# A nanobody on the loops and helices of 6-carboxy-5,6,7,8-tetrahydropterin synthase

The surface covered by this nanobody lies on 6-carboxy-5,6,7,8-tetrahydropterin synthase from Prevotellaceae. It consists mainly of two loops, one rich in polar and charged residues and the other presenting a phenylalanine and a proline, with helices along their borders. All structures and verdicts on binding here come from computation, not experiment.

Target sequence: MYFISKKLEISAAHSLALSYESKCSSLHGHNWQIELFFVGRELNQDGMVIDFTHVKKAVHGKMDHANLNEVFDFNPTAENIGRWLVNLFPECYKATVQESFGNTAVVVDEEKIRGIEHLVP

Starting nanobody: EVQLLESGGGLVQPGGSLRLSCAASGFTFSNSWMSWVRQAPGKGPEWVSGIFVDGDVTYYARSVEGRFTISRDNSKNTLYLQMNSLRAEDTAVYYCAKVAPGGTIGSVNYLDHRGQGTLVTVSS

Backbone model:
């Protein structure tokens, strides 16, 4: 059983569609701090759970230097971005998404760690 | 009910090409990680290729890299495998498979579902 993680920094802008008036409804930018957590019950043919360079390419290719409202079909909250991130890779069971200092969402896919919750570091 | 239906198999000469298709239904195909797995007669299953949800991230077994190309069309719920430069050792039943949550794409284990398969025979 293997557990690995990857930290990424993303420069991206978003606006939020809200049911109430807010400054967050206007386009604004962040340096997003993302950490992805992966479980490997097996290793691939190269001895990895997942290639970190492929993780970076997939996430940066979608989000980096982007307007998140243009690249996603959902309201790009930290929670929704986290949900998208954990669903991007079958091995990814957890994402932390920090849009700014002190503002962090944590998303966990419990199904991916079902039966091994006691082993998760 | 998850259903995966492979097609496009057949008899081909060495050096030839085939394109396999897999029609998917009963689940959200665009949110699923998919693989091709093959099983030669009298042998255990072998992972061939995998593709992530967005179709831009693809993986290949070393035995097929450079010859096979996996792709998907999420608007048609269809997975494809283009097989070029076929060899006798590529003879197998090819299965389309859905990767389970927490599974490893390069593995034949932790697959939620696989289809009935399509036979590819490479023979002179």

Residues are numbered sequentially along each chain, without an antibody numbering scheme. In the starting complex, the nanobody's three binding loops, CDR1, CDR2 and CDR3, converge on target Pro90. CDR3 also reaches target Arg41 and Glu42, while the framework meets Gln45 and Asp46 of the same polar loop. Each round makes one mutation in the parent, the best design so far, and is judged against it.

## CDR3 at the polar loop

Round 1 changes nanobody threonine 104 to isoleucine, and the variant ranks far lower. In the parent, Thr104 hydrogen-bonds to the backbone of target Glu42; with isoleucine, no reliable binding geometry emerges. Isoleucine keeps the branched shape of threonine but is larger and lacks the hydroxyl, which suggests that the polar link matters. Threonine stays.

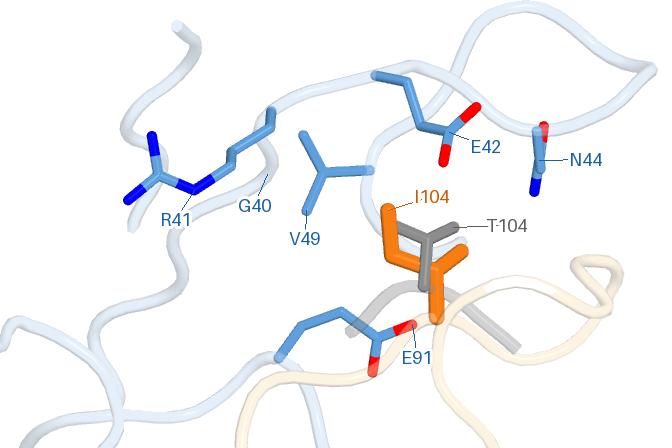
Threonine 104 to isoleucine near target Arg41, Glu42 and Asn44, with the old side chain in gray, the new one in orange and target residues in blue. These views use one predicted model apiece and draw its polar contacts as dashes; some don't hold up in repeat predictions, and the text doesn't count them.

## The patch around target Phe89 and Pro90

Round 2 converts phenylalanine 52 to valine in CDR2 and gives a better predicted binder. The phenylalanine ring lies against target Ile50, Phe89 and Pro90, whereas valine reaches only Phe89. Nanobody Tyr59 also loses its hydrogen bond to target His54. These losses do not explain the gain, although a compact nonpolar group may be easier to seat here. The Val52 design becomes the parent.

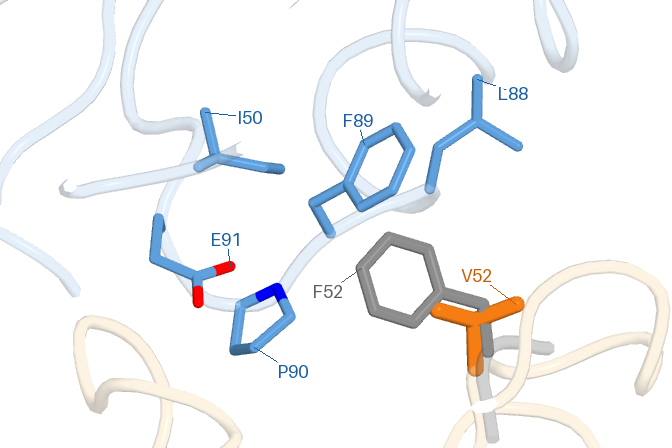
Phenylalanine 52 to valine, beside target Ile50, Phe89 and Pro90.

In round 3, tryptophan 33 to tyrosine in CDR1 is predicted to impair binding. Trp33 rests on target Asn87, Phe89, Pro90 and Lys112 and hydrogen-bonds to the backbone of Asn87 and Leu88. Tyrosine keeps the packing and the Asn87 bond, trades the Leu88 bond for one to the Phe89 backbone, and also bonds to Lys112. Farther away, nanobody Tyr60 and Arg62 lose their backbone hydrogen bonds to target Gln45, so the smaller ring may shift how the whole domain sits. Tryptophan is retained.

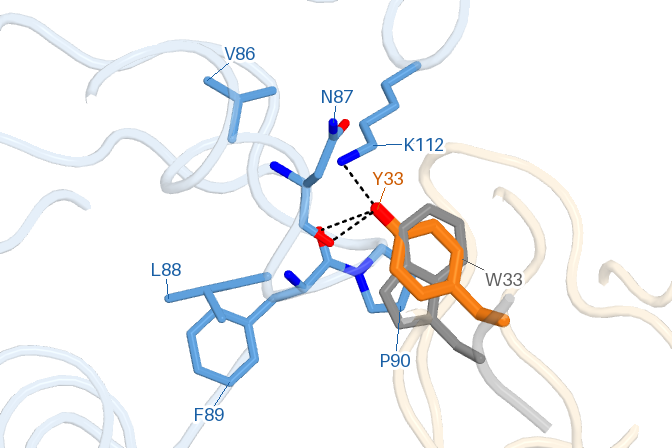
Tryptophan 33 to tyrosine, with target Asn87, Leu88, Phe89, Pro90 and Lys112.

## The CDR3 backbone between target Arg41 and Pro90

Round 4, glycine 102 to aspartate in CDR3, is predicted to be severely damaging. Gly102 works through its main chain, hydrogen-bonding to target Arg41 and to the backbone of Pro90. A carboxylate might seem a natural partner for that arginine, yet the variant cannot be placed on the target with confidence. So close an approach between backbones may leave no space for a side chain.

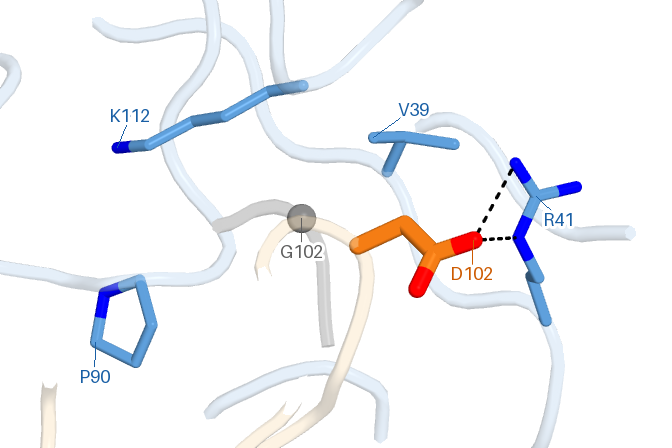
Glycine 102 to aspartate, among target Val39, Arg41, Pro90 and Lys112.

Round 5 takes the same glycine 102 to tyrosine, which also ranks far worse. The parent's main-chain bonds to target Arg41 and Pro90 give way to an uncertain complex. Since tyrosine is neutral, charge alone is unlikely to account for both results. Neither mutation is kept.

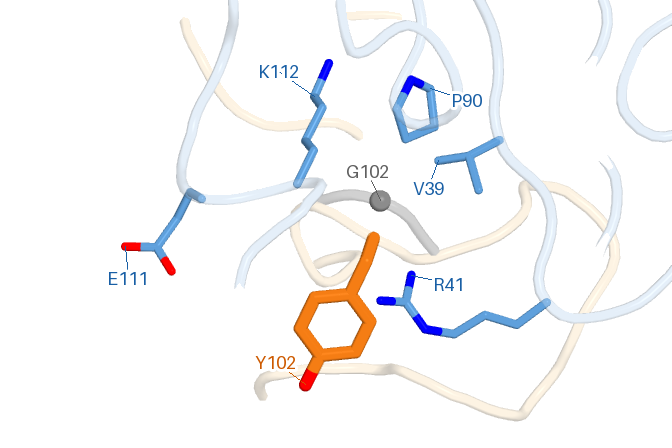
Glycine 102 to tyrosine, shown with target Arg41, Pro90, Glu111 and Lys112.

## CDR2 against target Leu88 and Phe89

Changing nanobody valine 52 to serine in round 6 yields a much poorer predicted binder. Valine's contact with target Phe89 disappears, and serine only grazes Leu88. Nanobody Trp33 gains packing against target Leu88 but loses it against Asn87 and Lys112, and framework Tyr60 gives up its bond to target Gln45.

New polar links do form: a hydrogen bond from nanobody Asp54 to target Trp84, and a salt bridge from nanobody Asp56 to target Lys62. They apparently cannot replace a nonpolar group against the Phe89 ring, and the parent keeps valine.

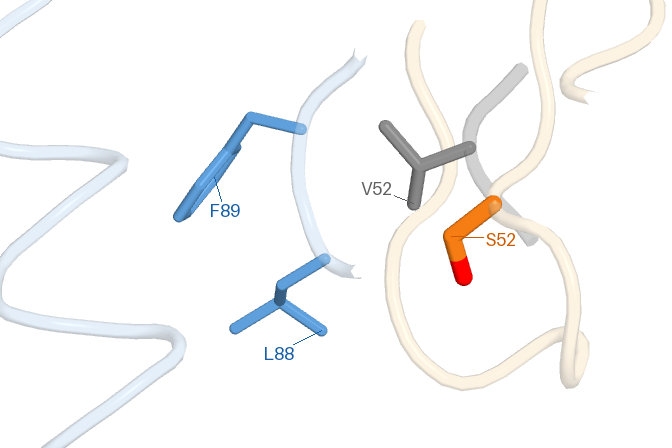
Valine 52 to serine, next to target Leu88 and Phe89.

## Along CDR3 and out to CDR1

Round 7 mutates glycine 102 to isoleucine in CDR3, and the design ranks far lower. Where glycine ties the loop to target Arg41 and Pro90, isoleucine gives no dependable bound arrangement. Its side chain branches right beside the backbone, consistent with crowding at this site. Glycine remains.

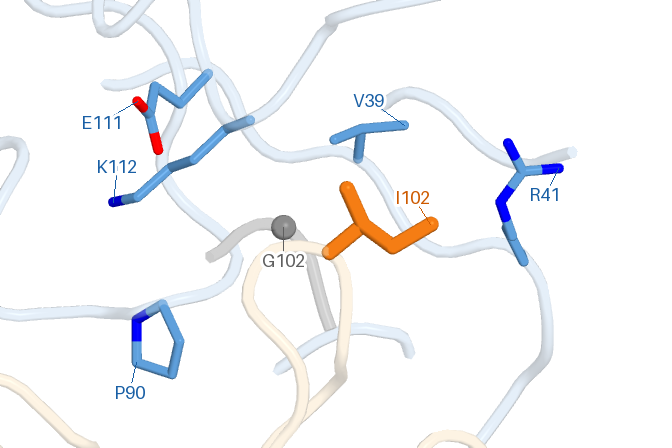
Glycine 102 to isoleucine, with target Val39, Arg41 and Pro90.

In round 8, the neighbouring mutation of glycine 103 to serine is predicted to be tolerated, with essentially no change in rank. Either residue only brushes target Pro90 and Glu91, which probably leaves room for a small side chain. Nanobody Thr104 picks up a contact with target Asn44, but no clear benefit follows and the parent stands.

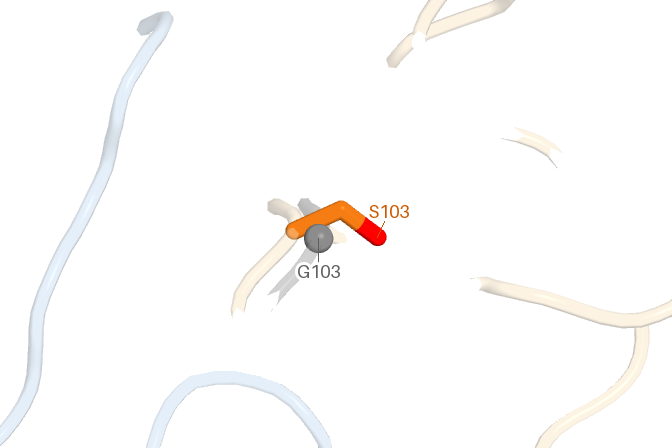
Glycine 103 to serine, with no target residue near enough to be drawn.

Round 9, glycine 102 to proline in CDR3, is predicted to impair binding greatly. No trustworthy complex replaces the one in which glycine bonds to target Arg41 and Pro90. Proline removes the backbone amide hydrogen and restricts the chain's shape. Taken with aspartate, tyrosine and isoleucine, it suggests that the site needs glycine's small size, its conformational freedom, or both. The mutation is dropped.

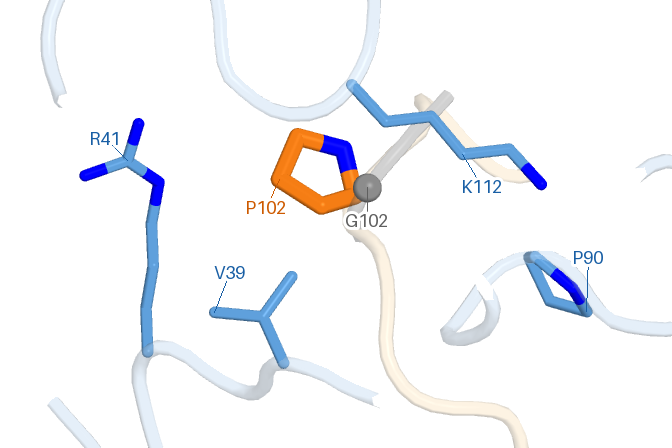
Glycine 102 to proline, near target Val39, Arg41, Pro90 and Lys112.

With serine 30 to lysine in CDR1, the round 10 design ranks about level with the parent. Neither residue makes a lasting contact with the target, so the added length and charge presumably face solvent. Serine is carried forward.

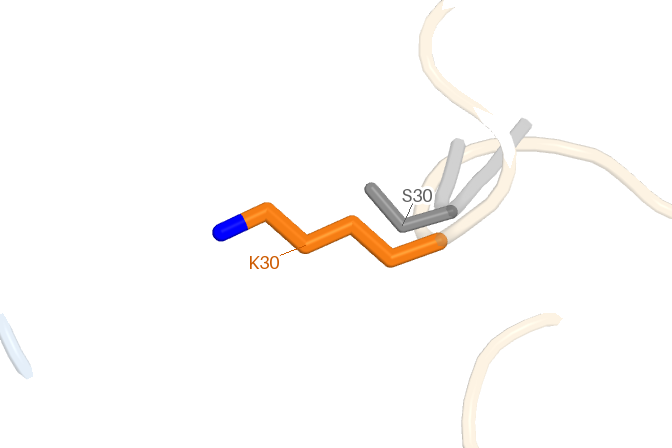
Serine 30 to lysine, with no target residue within drawing range.

Round 11 changes threonine 104 to arginine in CDR3 and produces a far poorer predicted binder. Threonine's hydrogen bond to the backbone of target Glu42 is given up, and the nanobody's placement becomes uncertain. Arginine can donate hydrogen bonds too, but from the end of a long chain, probably too far out to stand in for a short hydroxyl. The parent is unchanged.

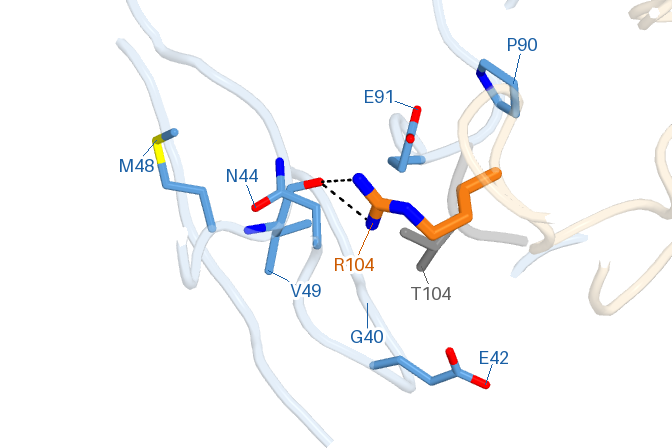
Threonine 104 to arginine, among target Glu42, Asn44, Val49 and Glu91.

## Contacts at target His54 and Pro90

In round 12, tyrosine 59 to methionine in CDR2 ranks far worse. In this parent Tyr59 only skims target Ile50, His54 and Phe89, yet the methionine variant has no well-defined binding mode. Such light contacts do not explain so large a loss, though the rigid ring may help shape the nanobody's binding face. Tyrosine stays.

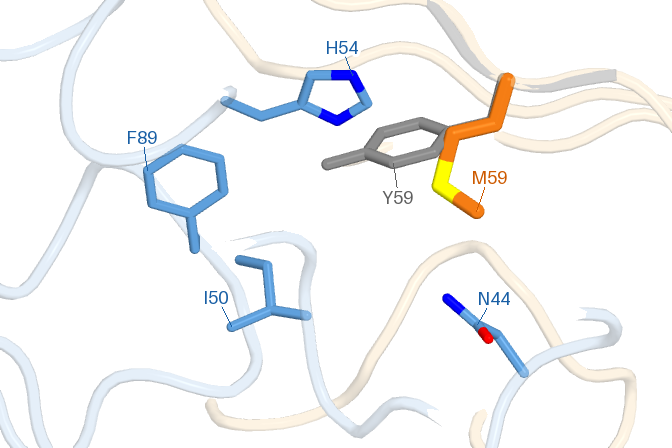
Tyrosine 59 to methionine, with the variant laid onto the parent's pose near target Ile50, His54 and Phe89.

Valine 99 to leucine, the CDR3 mutation of round 13, is predicted to be highly damaging. Valine sits against target Pro90, whereas leucine, although larger, hardly meets it. Both are nonpolar, so shape is the likely cause: moving the branch one carbon outward may spoil the fit against the proline ring. Valine is kept.

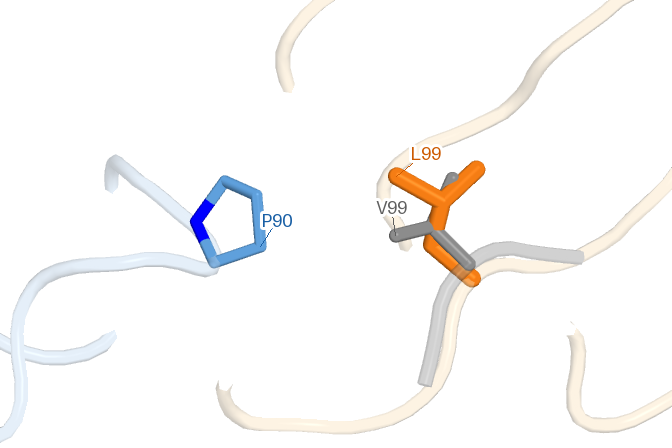
Valine 99 to leucine, beside target Pro90.

## CDR2 and the bordering helices

Round 14 changes glycine 55 to valine in CDR2, and the variant ranks higher. Glycine has no persistent contact with the target, while valine nestles against Ala58, Trp84 and Leu88 on the target's helices. Nanobody Asp54 gains a salt bridge to target Lys62 and a hydrogen bond to Trp84, and nanobody Val57 regains a contact with target Ala58 seen at the start. In CDR3, Pro101 loses its packing against target Lys112.

Covering a nonpolar patch with a nonpolar side chain plausibly accounts for the gain, perhaps helped by the neighbours' new contacts. The design with Val52 and Val55 becomes the parent.

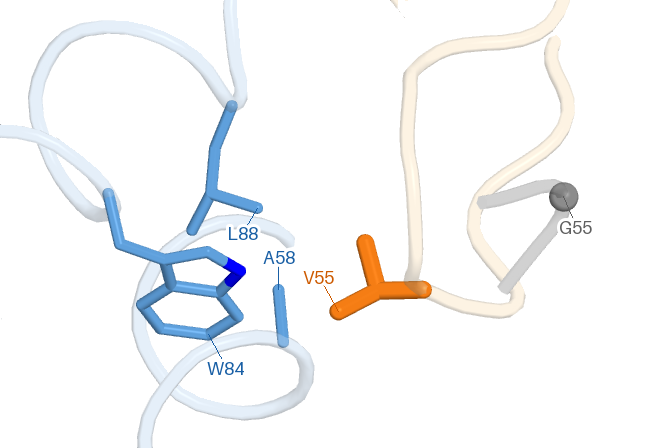
Glycine 55 to valine, with the earlier nanobody laid onto the new pose beside target Ala58, Trp84 and Leu88.

## Side chains facing the target's backbone

Round 15 converts tryptophan 33 to asparagine in CDR1, a mutation predicted to impair binding severely. Tryptophan bonds to the backbone of target Asn87 and Leu88 while spreading across Phe89, Pro90 and Lys112; asparagine yields no convincing complex. It can still donate hydrogen bonds but has no ring. Alongside the milder loss with tyrosine, this points to a need for broad aromatic surface, and tryptophan remains.

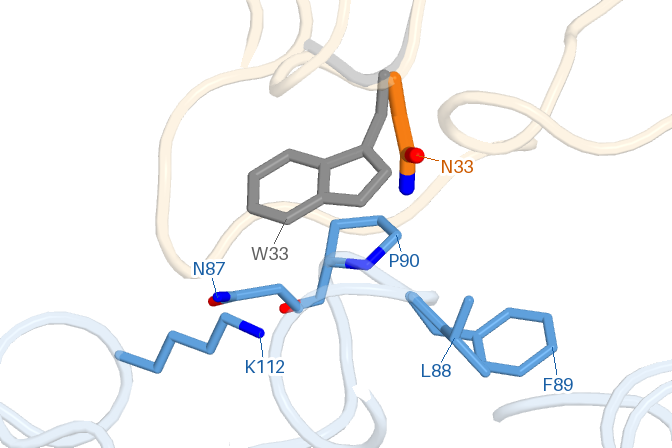
Tryptophan 33 to asparagine, with the variant superimposed on the parent's pose at target Asn87, Leu88, Phe89, Pro90 and Lys112.

In round 16, threonine 104 to glycine in CDR3 ranks far lower. Without the side chain that bonds to the backbone of target Glu42, the nanobody again lacks a reliable position. Glycine adds no bulk, so crowding cannot explain every loss here. The missing hydroxyl, common to isoleucine, arginine and glycine, is the likelier cause. Threonine is retained.

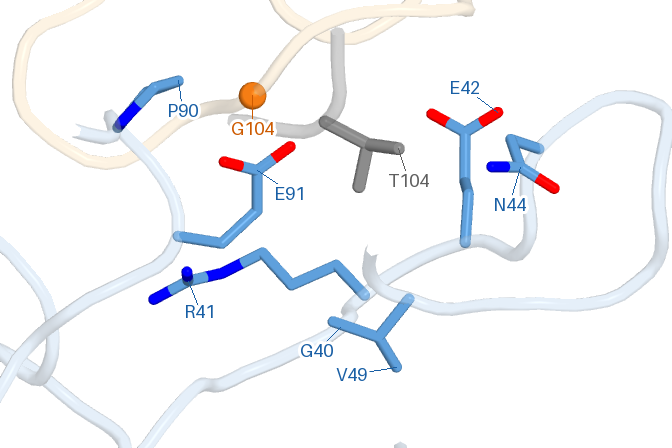
Threonine 104 to glycine, with the variant laid onto the parent's pose near target Arg41, Glu42 and Asn44.

## The whole interface

The best design is that of round 14, which carries phenylalanine 52 to valine and glycine 55 to valine. It is a far better predicted binder than the starting nanobody, and its interface is modelled with confidence.

Final nanobody: EVQLLESGGGLVQPGGSLRLSCAASGFTFSNSWMSWVRQAPGKGPEWVSGIVVDVDVTYYARSVEGRFTISRDNSKNTLYLQMNSLRAEDTAVYYCAKVAPGGTIGSVNYLDHRGQGTLVTVSS

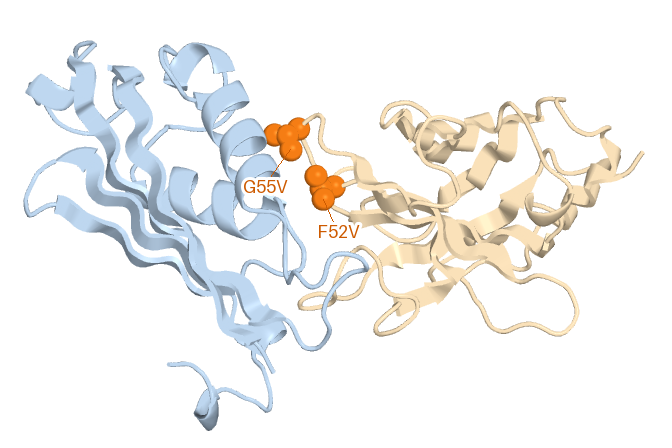
The final complex, with the target in pale blue, the nanobody in pale orange and the changed side chains, Val52 and Val55, as orange spheres.

The predictions favor closely fitted nonpolar side chains around target Phe89 and Pro90: on the nanobody, a broad tryptophan at position 33 and compact valines at 52 and 99. Another valine at 55 extends the interface over target Ala58, Trp84 and Leu88, with nanobody Asp54 pairing with target Lys62 alongside. Tyrosine is preferred to methionine at nanobody position 59.

At the polar loop, they favor a nanobody glycine at 102, whose backbone meets target Arg41 and Pro90, and a threonine at 104, whose hydroxyl reaches the backbone of target Glu42. Framework bonds to target Gln45 accompany the best designs, though no mutation tests them directly.

The changes to avoid in the nanobody are a side chain at 102, loss of the hydroxyl at 104, a smaller residue at 33, leucine at 99 and polar serine at 52, where bulky phenylalanine also ranks below valine. Lysine at 30 and serine at 103, which have little or no contact with the target, are predicted to be tolerated but bring no advantage.